# Reading the interface of a minibinder against DinB

The starting design is a helical minibinder of 67 residues, modelled against the bacterial damage-inducible protein DinB.

Target sequence: MTKSLLADAFEHHNWATLRLLDVCRELSPAQLTTNVPGTYGSIIDTLRHLVGGDASYLEVLSGGRSAPIDEEGMELGELRAVIERLSPGWTSLLAEDLDPDVVVVRRRDDGSEGHAPRGIRIAQALHHGTDHRSQICTALTSLGMEPPEIDVWAFGEAHGRLREVPPSA

Starting binder: LEGLTFLERRRVIIARAMVAVQERYPGDLVLQSQVYQRLLHMDEGPWNSQAKKLLRRVFGDDYRELV

Structure prediction before any mutation:
């Protein structure tokens, strides 16, 4: 079975969120509630939103096989456990032979529907995570902290996937 | 339903909310950005209890006039 072109992207997505959650476990309650302009909310509220959104995107894409969460009030350990649960769900989804143009329907409480191709919904999940992780890193910088290295190159290095060749001597 | 799609409704609500929050709290950039970001990223549903809580928390009893 050929590995999906998106497999590394979502393995990074999951890994980056877990690393950020681990860094944020070291923050005081006051630091977790810090607010900066241009972000979704406090660090803890942005983490809740990030993880809740990730669960919701996979629920829709999996046809309900993956459960959503109610992220309100969740602590960091609970959010971490959710990401650990979602990670194999993303892997399983991407291992299927998916047509990106198939329309996936989300029904809303008022009876309206959002119709979007599977590929758009998958792209939304990936970019949503990157956007909110960047917002959290911005908030960490505002606290005088160095954000963790959670970019794709750091992922590749951490997993032994990169090789650097120095200039010839 | 009858007149606006979800995205059209979201645009209208954001536009009205941003006018209101900027008029009522012109120097509070944190509040303004949080109103924008929470409304932009609210769930794809219609006005659920969480969206109403956000609007009520920010605008008080006037929130229904913004929606």
């Amino acid at each position: 079975m050929t590995k999906s072109l998106l497999a590394d992207a979502f393995e990074h997505h999951n890994w980056a969120t877990l690393r950020l959650l681990d860094v944020c476990r070291e923050l005081s309650p006051a630091q977790l509630t810090t607010n900066v302009p241009g972000t979704y909310g406090s660090i803890i509220d942005t983490l809740r939103h990030l993880v809740g959104g990730d669960a919701s995107y996979l629920e829709v894409l999996s046809g309900g096989r993956s459960a959503p969460i109610d992220e309100e009030g969740m602590e960091l350990g609970e959010l971490r456990a959710v990401i650990e649960r979602l990670s194999p769900g993303w892997t399983s989804l991407l291992a299927e032979d998916l047509d990106p143009d198939v329309v996936v329907v989300r029904r809303r409480d008022d009876g309206s529907e959002g119709h979007a191709p599977r590929g758009i919904r998958i792209a939304q999940a990936l970019h949503h995570g990157t956007d909110h992780r960047s917002q959290i890193c911005t908030a960490l910088t505002s606290l005088g902290m160095e954000p963790p290295e959670i970019d794709v190159w750091a992922f590749g290095e951490a997993h032994g996937r990169l090789r650097e060749v120095p200039p010839s001597a | 339903l009858e007149g606006l799609t979800f995205l059209e409704r979201r645009r209208v609500i954001i536009a009205r909310a941003m006018v209101a929050v900027q008029e009522r709290y012109p120097g509070d950039l944190v509040l303004q950005s949080q109103v924008y970001q929470r409304l932009l990223h609210m769930d794809e549903g219609p006005w659920n209890s969480q969206a109403k809580k956000l609007l009520r928390r920010v605008f008080g009893d006037d929130y229904r006039e913004l929606v």

The binder rests mainly on its second helix. L29, V30, S33 and Q34 lie along the target loop from N35 to G41, while Q37, R38 and H41 gather around target Y40. Beyond that helix, binder D43 and E44 meet R106 on a target strand, and F6 from the first helix leans on target R108.

All structures and binding outcomes here come from computation, and none has been measured. Each round makes changes to the best binder so far, called the template, and is compared with it.

## Round 1: V30->F, S33->P, N48->R

V30 sits against target N35, V36 and P37. S33 touches target P37 and hydrogen-bonds to the G38 backbone, while N48, in helix 3, has no regular partner.

The model predicts weaker binding and cannot place the variant reliably. Proline is a natural suspect, since it removes the serine hydroxyl and tends to distort a helix. Phenylalanine may also crowd the target loop.

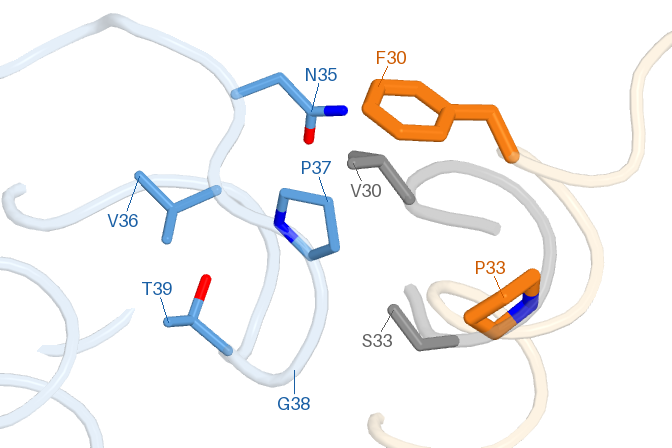
V30->F and S33->P beside target residues N35 to T39, with old side chains in gray, new ones in orange and the target in blue. Each close-up shows one of several predicted models, with close polar atoms joined by dashes; the discussion ignores those that don't recur across predictions.

## Round 2: V30->N, S33->A, G45->W

The same helix positions facing target P37 change again, along with G45, a loop residue with no consistent target contact.

The predicted verdict is a poorer binder, with no dependable pose. Asparagine puts a polar group on a nonpolar patch, and alanine cannot make the side-chain bond to target G38. Tryptophan might also restrict the binder's loop.

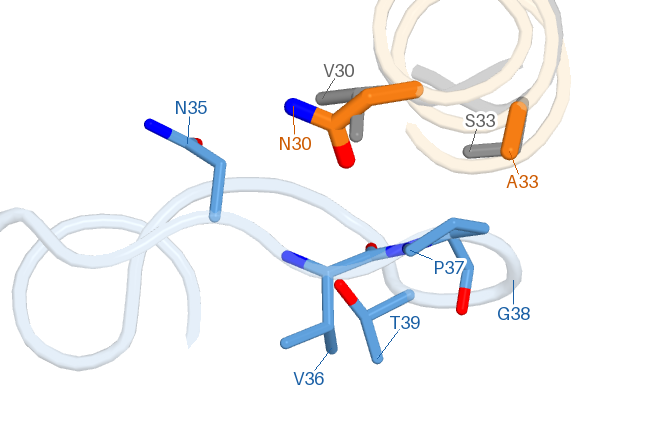
S33->A and V30->N, laid onto the template's pose, near target N35, V36, P37, G38 and T39.

## Round 3: F6->Q, Q37->K, Q50->N

F6 leans on target R108. Q37 lies against target T39 and Y40 and hydrogen-bonds to Q135, whereas Q50 has no lasting contact.

These changes are expected to weaken binding, and the docking becomes uncertain. Losing the flat ring against the arginine could matter, as could exchanging an amide that both donates and accepts hydrogen bonds for a lysine that only donates.

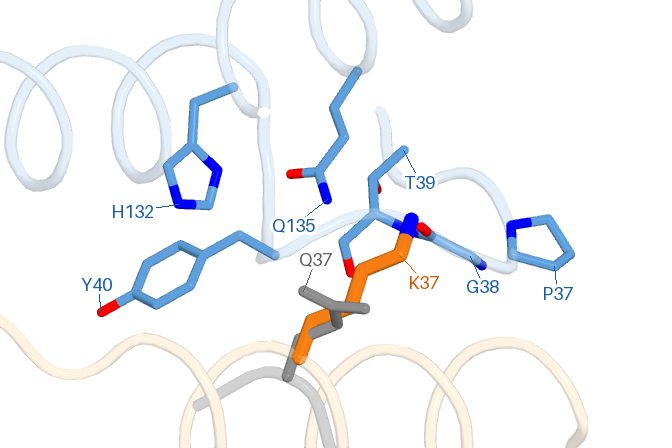
Q37->K, overlaid on the template's pose, among target P37 to Y40, H132 and Q135.

## Round 4: L1->F, R9->Q, Q34->D

L1 is free of the target, and R9 just grazes target D110. Q34 hydrogen-bonds to target N35 and rests on G41.

Modelled binding is impaired, and no convincing complex emerges. Aspartate is shorter than glutamine and less suited to a helix, so it may fail to reach N35. Removing the positive charge near D110 could contribute too.

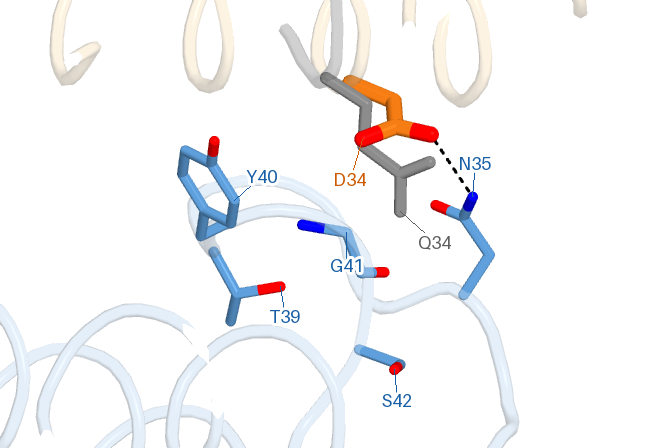
Q34->D with target N35, T39, Y40, G41 and S42.

## Round 5: L1->H, H41->S, S49->A

H41, at the end of helix 2, sits among the rings of target Y40, H49 and H132. Neither L1 nor S49 engages the target consistently.

The prediction is a far better binder, and it becomes the template. S41 hydrogen-bonds to target H49 through both side chain and backbone, and the A49 backbone bonds to target D109. H1 stays clear of the interface.

Unchanged residues gain as well. Binder D43 hydrogen-bonds to target S56, E44 forms a salt bridge with target R108, and G45 pairs backbone to backbone with target D109. A plausible reading is that the smaller residue at 41 lets the following loop settle against DinB, though this round cannot separate its effect from the others.

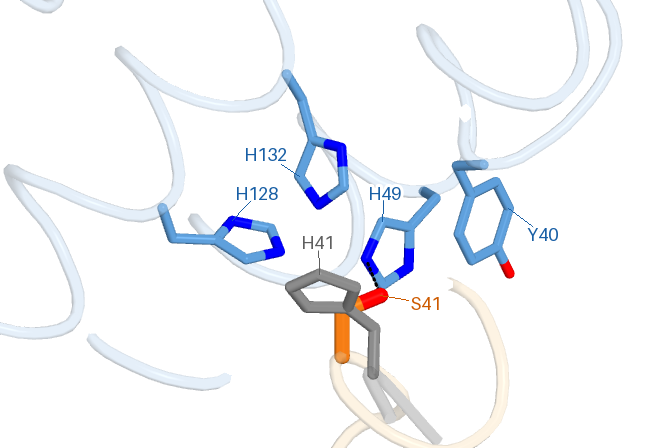
H41->S among target Y40, H49, H128 and H132.

## Round 6: V19->A, L40->R, P46->E

V19 and L40 make no regular target contact, and P46 only brushes target R106 and D109.

Predicted binding is essentially unchanged, so the template stays. A19 and R40 remain off the interface, and E46 skims D109. Probably little changes because none of these side chains has much to do with the target.

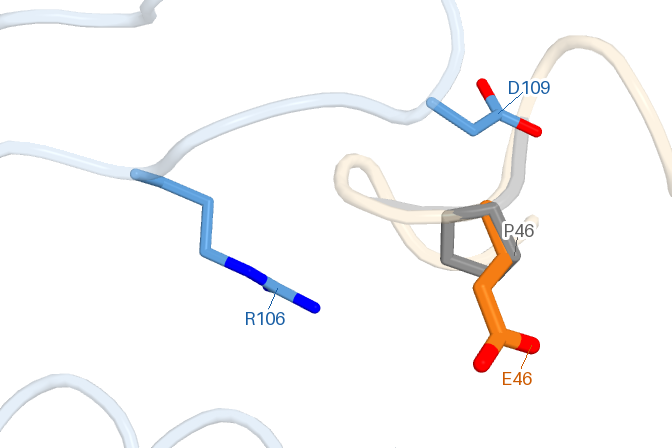
P46->E near target R106 and D109.

## Round 7: R64->K, E65->A, V67->L

All of these sit at the binder's C-terminal end, and none holds on to the target.

The model gives much weaker binding. The new residues do not engage DinB either, yet the interface shifts. Binder F6 leaves target R108, the S41 backbone loses target H49, and D43 loses target S56, while E44 picks up target Y57. Local contacts do not explain this, although an indirect effect on the binder's fold is possible.

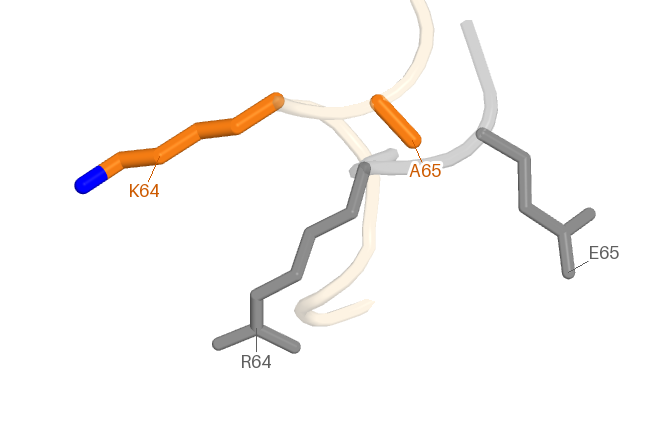
R64->K and E65->A, with the template laid onto the variant's pose and no target residue close enough to draw.

## Round 8: R38->Q, S41->R, E44->D

R38 lies on target Y40, hydrogen-bonds to its backbone and forms a salt bridge with target D45. S41 bonds to target H49. E44 rests against target R106 and R108, with salt bridges to R108 and R121.

This variant is predicted to be far poorer, and its placement is unreliable. Each change has a plausible cost. Glutamine gives up the charge facing D45, arginine brings bulk into a snug site, and aspartate keeps the charge at 44 but shortens its reach.

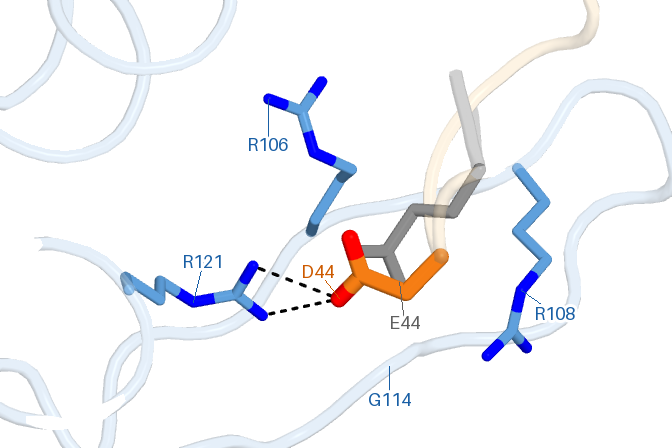
E44->D with target R106, R108, G114 and R121.

## Round 9: Y36->H, M42->I, N48->S

Y36 has no persistent target partner, and M42 lightly touches target H49. In the current template, N48 bonds to target D109 through its backbone and rests against D110.

The changes sharply weaken predicted binding, leaving no trustworthy pose. The contacts offer little explanation, since serine could make the same backbone bond. Y36 or M42 may help hold the binder in shape.

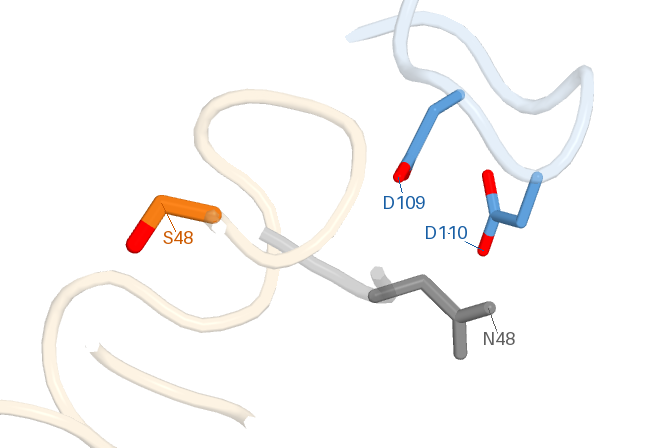
N48->S, superimposed on the template's pose, beside target D109 and D110.

## Round 10: M18->L, P46->E, N48->T

M18, in helix 1, is off the interface. P46 skims target R106 and D109, and N48 has its backbone bond to D109 and its contact with D110.

The model reports improved binding, and this variant takes over as the template. T48 keeps the D109 bond without the D110 contact, E46 grazes D109, and L18 stays away from the target.

No new contact accounts for the gain. Leucine might improve internal packing, or threonine might steady helix 3. P46->E was also part of the neutral round 6, so there is little reason to credit it alone.

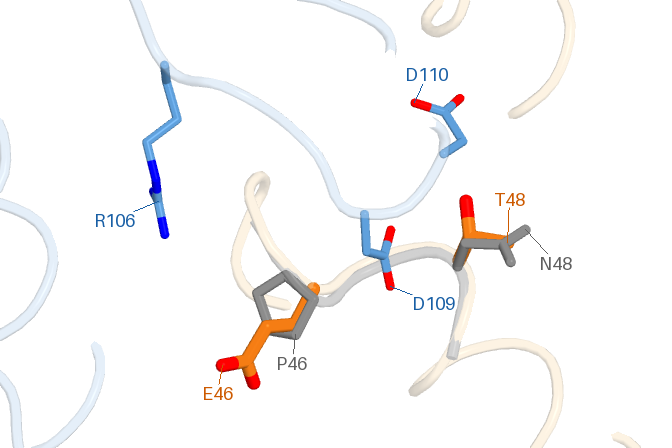
N48->T and P46->E near target R106, D109 and D110.

## Round 11: S41->H, E46->P, T48->N

These positions return to their starting residues. In the template, S41 bonds to target H49, E46 brushes target D109, and the T48 backbone bonds to D109.

The computed verdict is a much poorer binder. H41 nestles against target Y40, H49 and H132 and hydrogen-bonds to H132, but the pose moves. N48 loses D109 and only grazes target Y40, while P46 still skims D109. Binder S33 leaves target P37, and D43 trades its S56 bond and R106 salt bridge for a backbone bond to R106.

P46 and N48 were both present in the round 5 design, which points toward histidine as the main problem. It makes good local contacts, apparently at the expense of the wider fit.

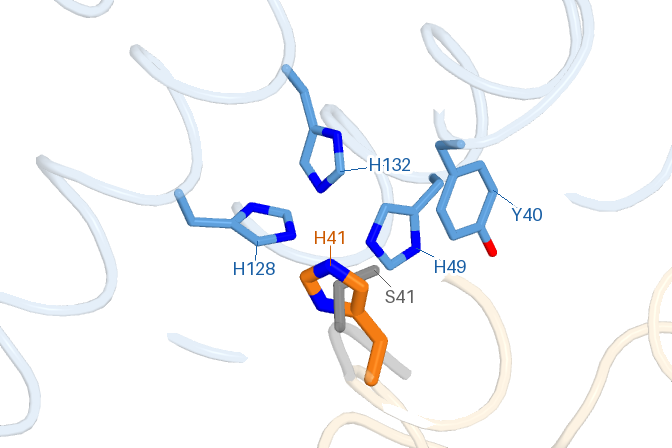
S41->H surrounded by target Y40, H49, H128 and H132.

## Round 12: F6->M, R38->V, E44->Y

F6 and E44 both meet target R108, and E44 also reaches R106 and R121. R38 links target Y40 and D45.

Binding is expected to weaken greatly, and the model finds no secure docking. Neither valine nor tyrosine can form the salt bridges of the residue it replaces, which is a likely cause. The effect of methionine is hidden among these changes.

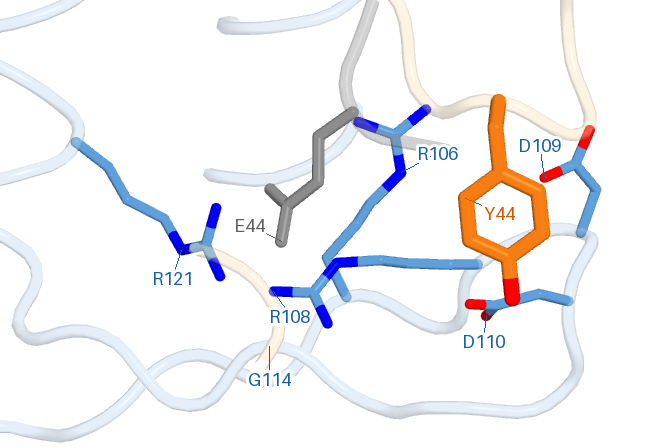
E44->Y, laid onto the template's pose, with target R106, R108, D109, D110, G114 and R121.

## Round 13: F6->K, L29->R, Q37->M

F6 rests on target R108 and L29 on target P37. Q37 touches target T39 and Y40 and bonds to Q135.

The prediction is severely impaired binding, with the binder's position unresolved. Lysine would put like charges together at R108, arginine replaces a nonpolar partner for P37, and methionine lacks the amide that bonds to Q135. Any of these could contribute.

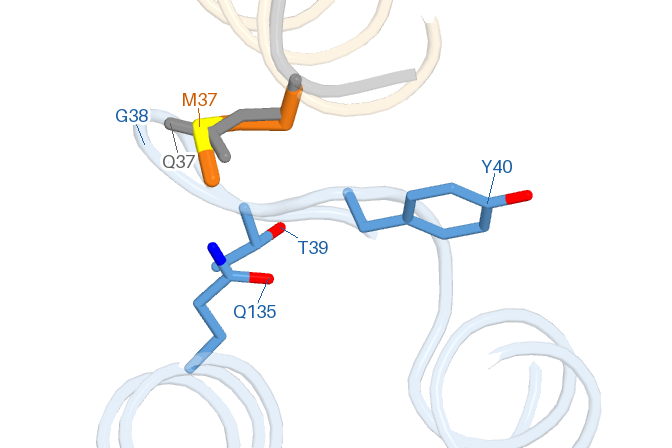
Q37->M, overlaid on the template's pose, beside target G38, T39, Y40 and Q135.

## Round 14: V30->I, Q37->R, E65->A

V30 covers target N35 to P37, Q37 spans target T39, Y40 and Q135, and E65 lies outside the interface.

The variant comes out about equivalent in predicted binding, and the template is kept. I30 preserves valine's contacts. R37 stays against T39 and Y40 but hydrogen-bonds to the target G38 backbone in place of Q135. Binder T48 gains a hydrogen bond to target D109, while S33 loses target P37.

The Q135 bond therefore looks replaceable. A65 still makes no contact, and its tolerance here suggests that it was not the sole cause of the drop in round 7.

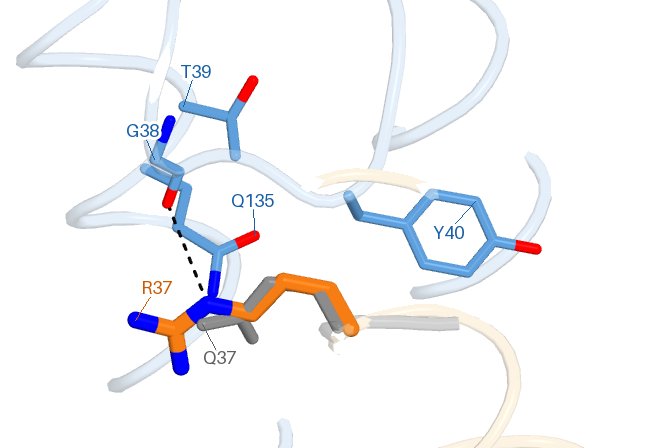
Q37->R with target G38, T39, Y40 and Q135.

## Round 15: R38->Y, S41->T, T48->Y

R38 grips target Y40 and D45, S41 bonds to target H49, and the T48 backbone bonds to target D109.

These changes greatly reduce predicted binding. T41 keeps the H49 bonds and also touches target H132, while Y48 keeps the D109 bond and adds contact with D110. Y38 still lies on Y40 but loses both the bond to its backbone and the D45 salt bridge. That makes position 38 the likeliest cause, though crowding from the other changes cannot be excluded.

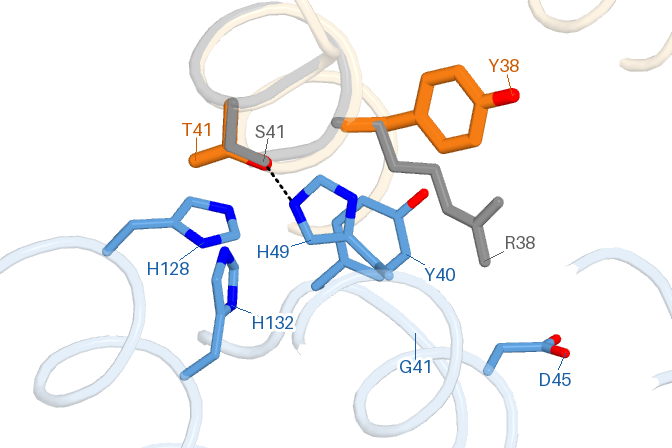
S41->T and R38->Y among target Y40, G41, D45, H49, H128 and H132.

## Round 16: R9->S, Q34->W, R38->F

In this template R9 forms a salt bridge with target D110. Q34 bonds to target N35 and rests on G41, and R38 holds target Y40 and D45.

The model predicts far weaker binding and settles on no reliable complex. Serine and phenylalanine remove charges that face target aspartates, and tryptophan may be too large to lie against the loop.

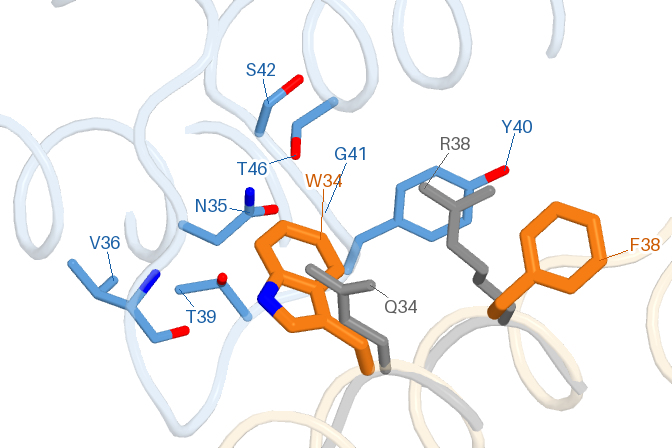
Q34->W and R38->F, superimposed on the template's pose, with target N35, V36, T39, Y40, G41, S42 and T46.

## What DinB wants from a binder

The best design is the round 10 template, which carries L1->H, M18->L, H41->S, P46->E, N48->T and S49->A. Its interface is modelled with confidence, and it is predicted to bind far better than the start.

Final binder: HEGLTFLERRRVIIARALVAVQERYPGDLVLQSQVYQRLLSMDEGEWTAQAKKLLRRVFGDDYRELV

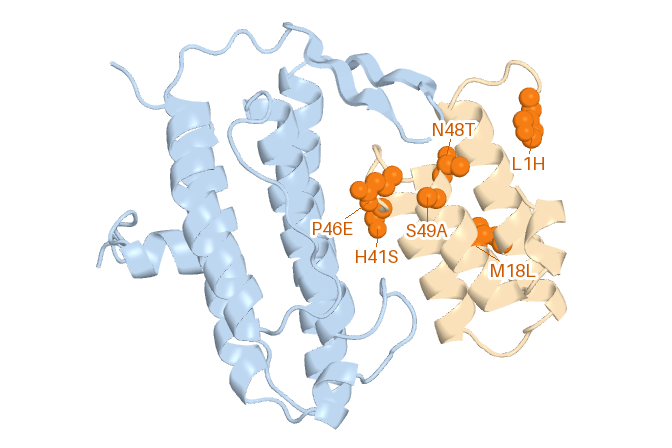
The whole final complex, with the target pale blue, the binder pale orange and the side chains that differ from the start as orange spheres.

Because the changes came in groups, the preferences at single positions are inferences. Along the target loop from N35 to G41, the predictions favor an intact helix with nonpolar L29, valine or isoleucine at 30, a small hydroxyl at 33 and glutamine at 34. Position 37 seems to accept glutamine or arginine, both long enough to lie against target Y40 while hydrogen-bonding nearby.

At the center, they favor arginine at 38, which serves both target Y40 and D45, and a small serine at 41 for target H49. Every variant that replaced R38 was predicted to bind much more weakly.

Further along, they favor acidic D43 and E44 facing target R106, R108 and R121, with F6 against R108 and R9 paired with D110. Binder G45, T48 and A49 hold target D109 through their backbones, so local shape probably matters more there than side-chain contact.

The predictions argue against proline within helix 2, bulk at 41, and shortening or neutralizing the side chains that form salt bridges. They also advise care with the binder's C-terminal end, where even mild changes away from the target can disturb the modelled interface.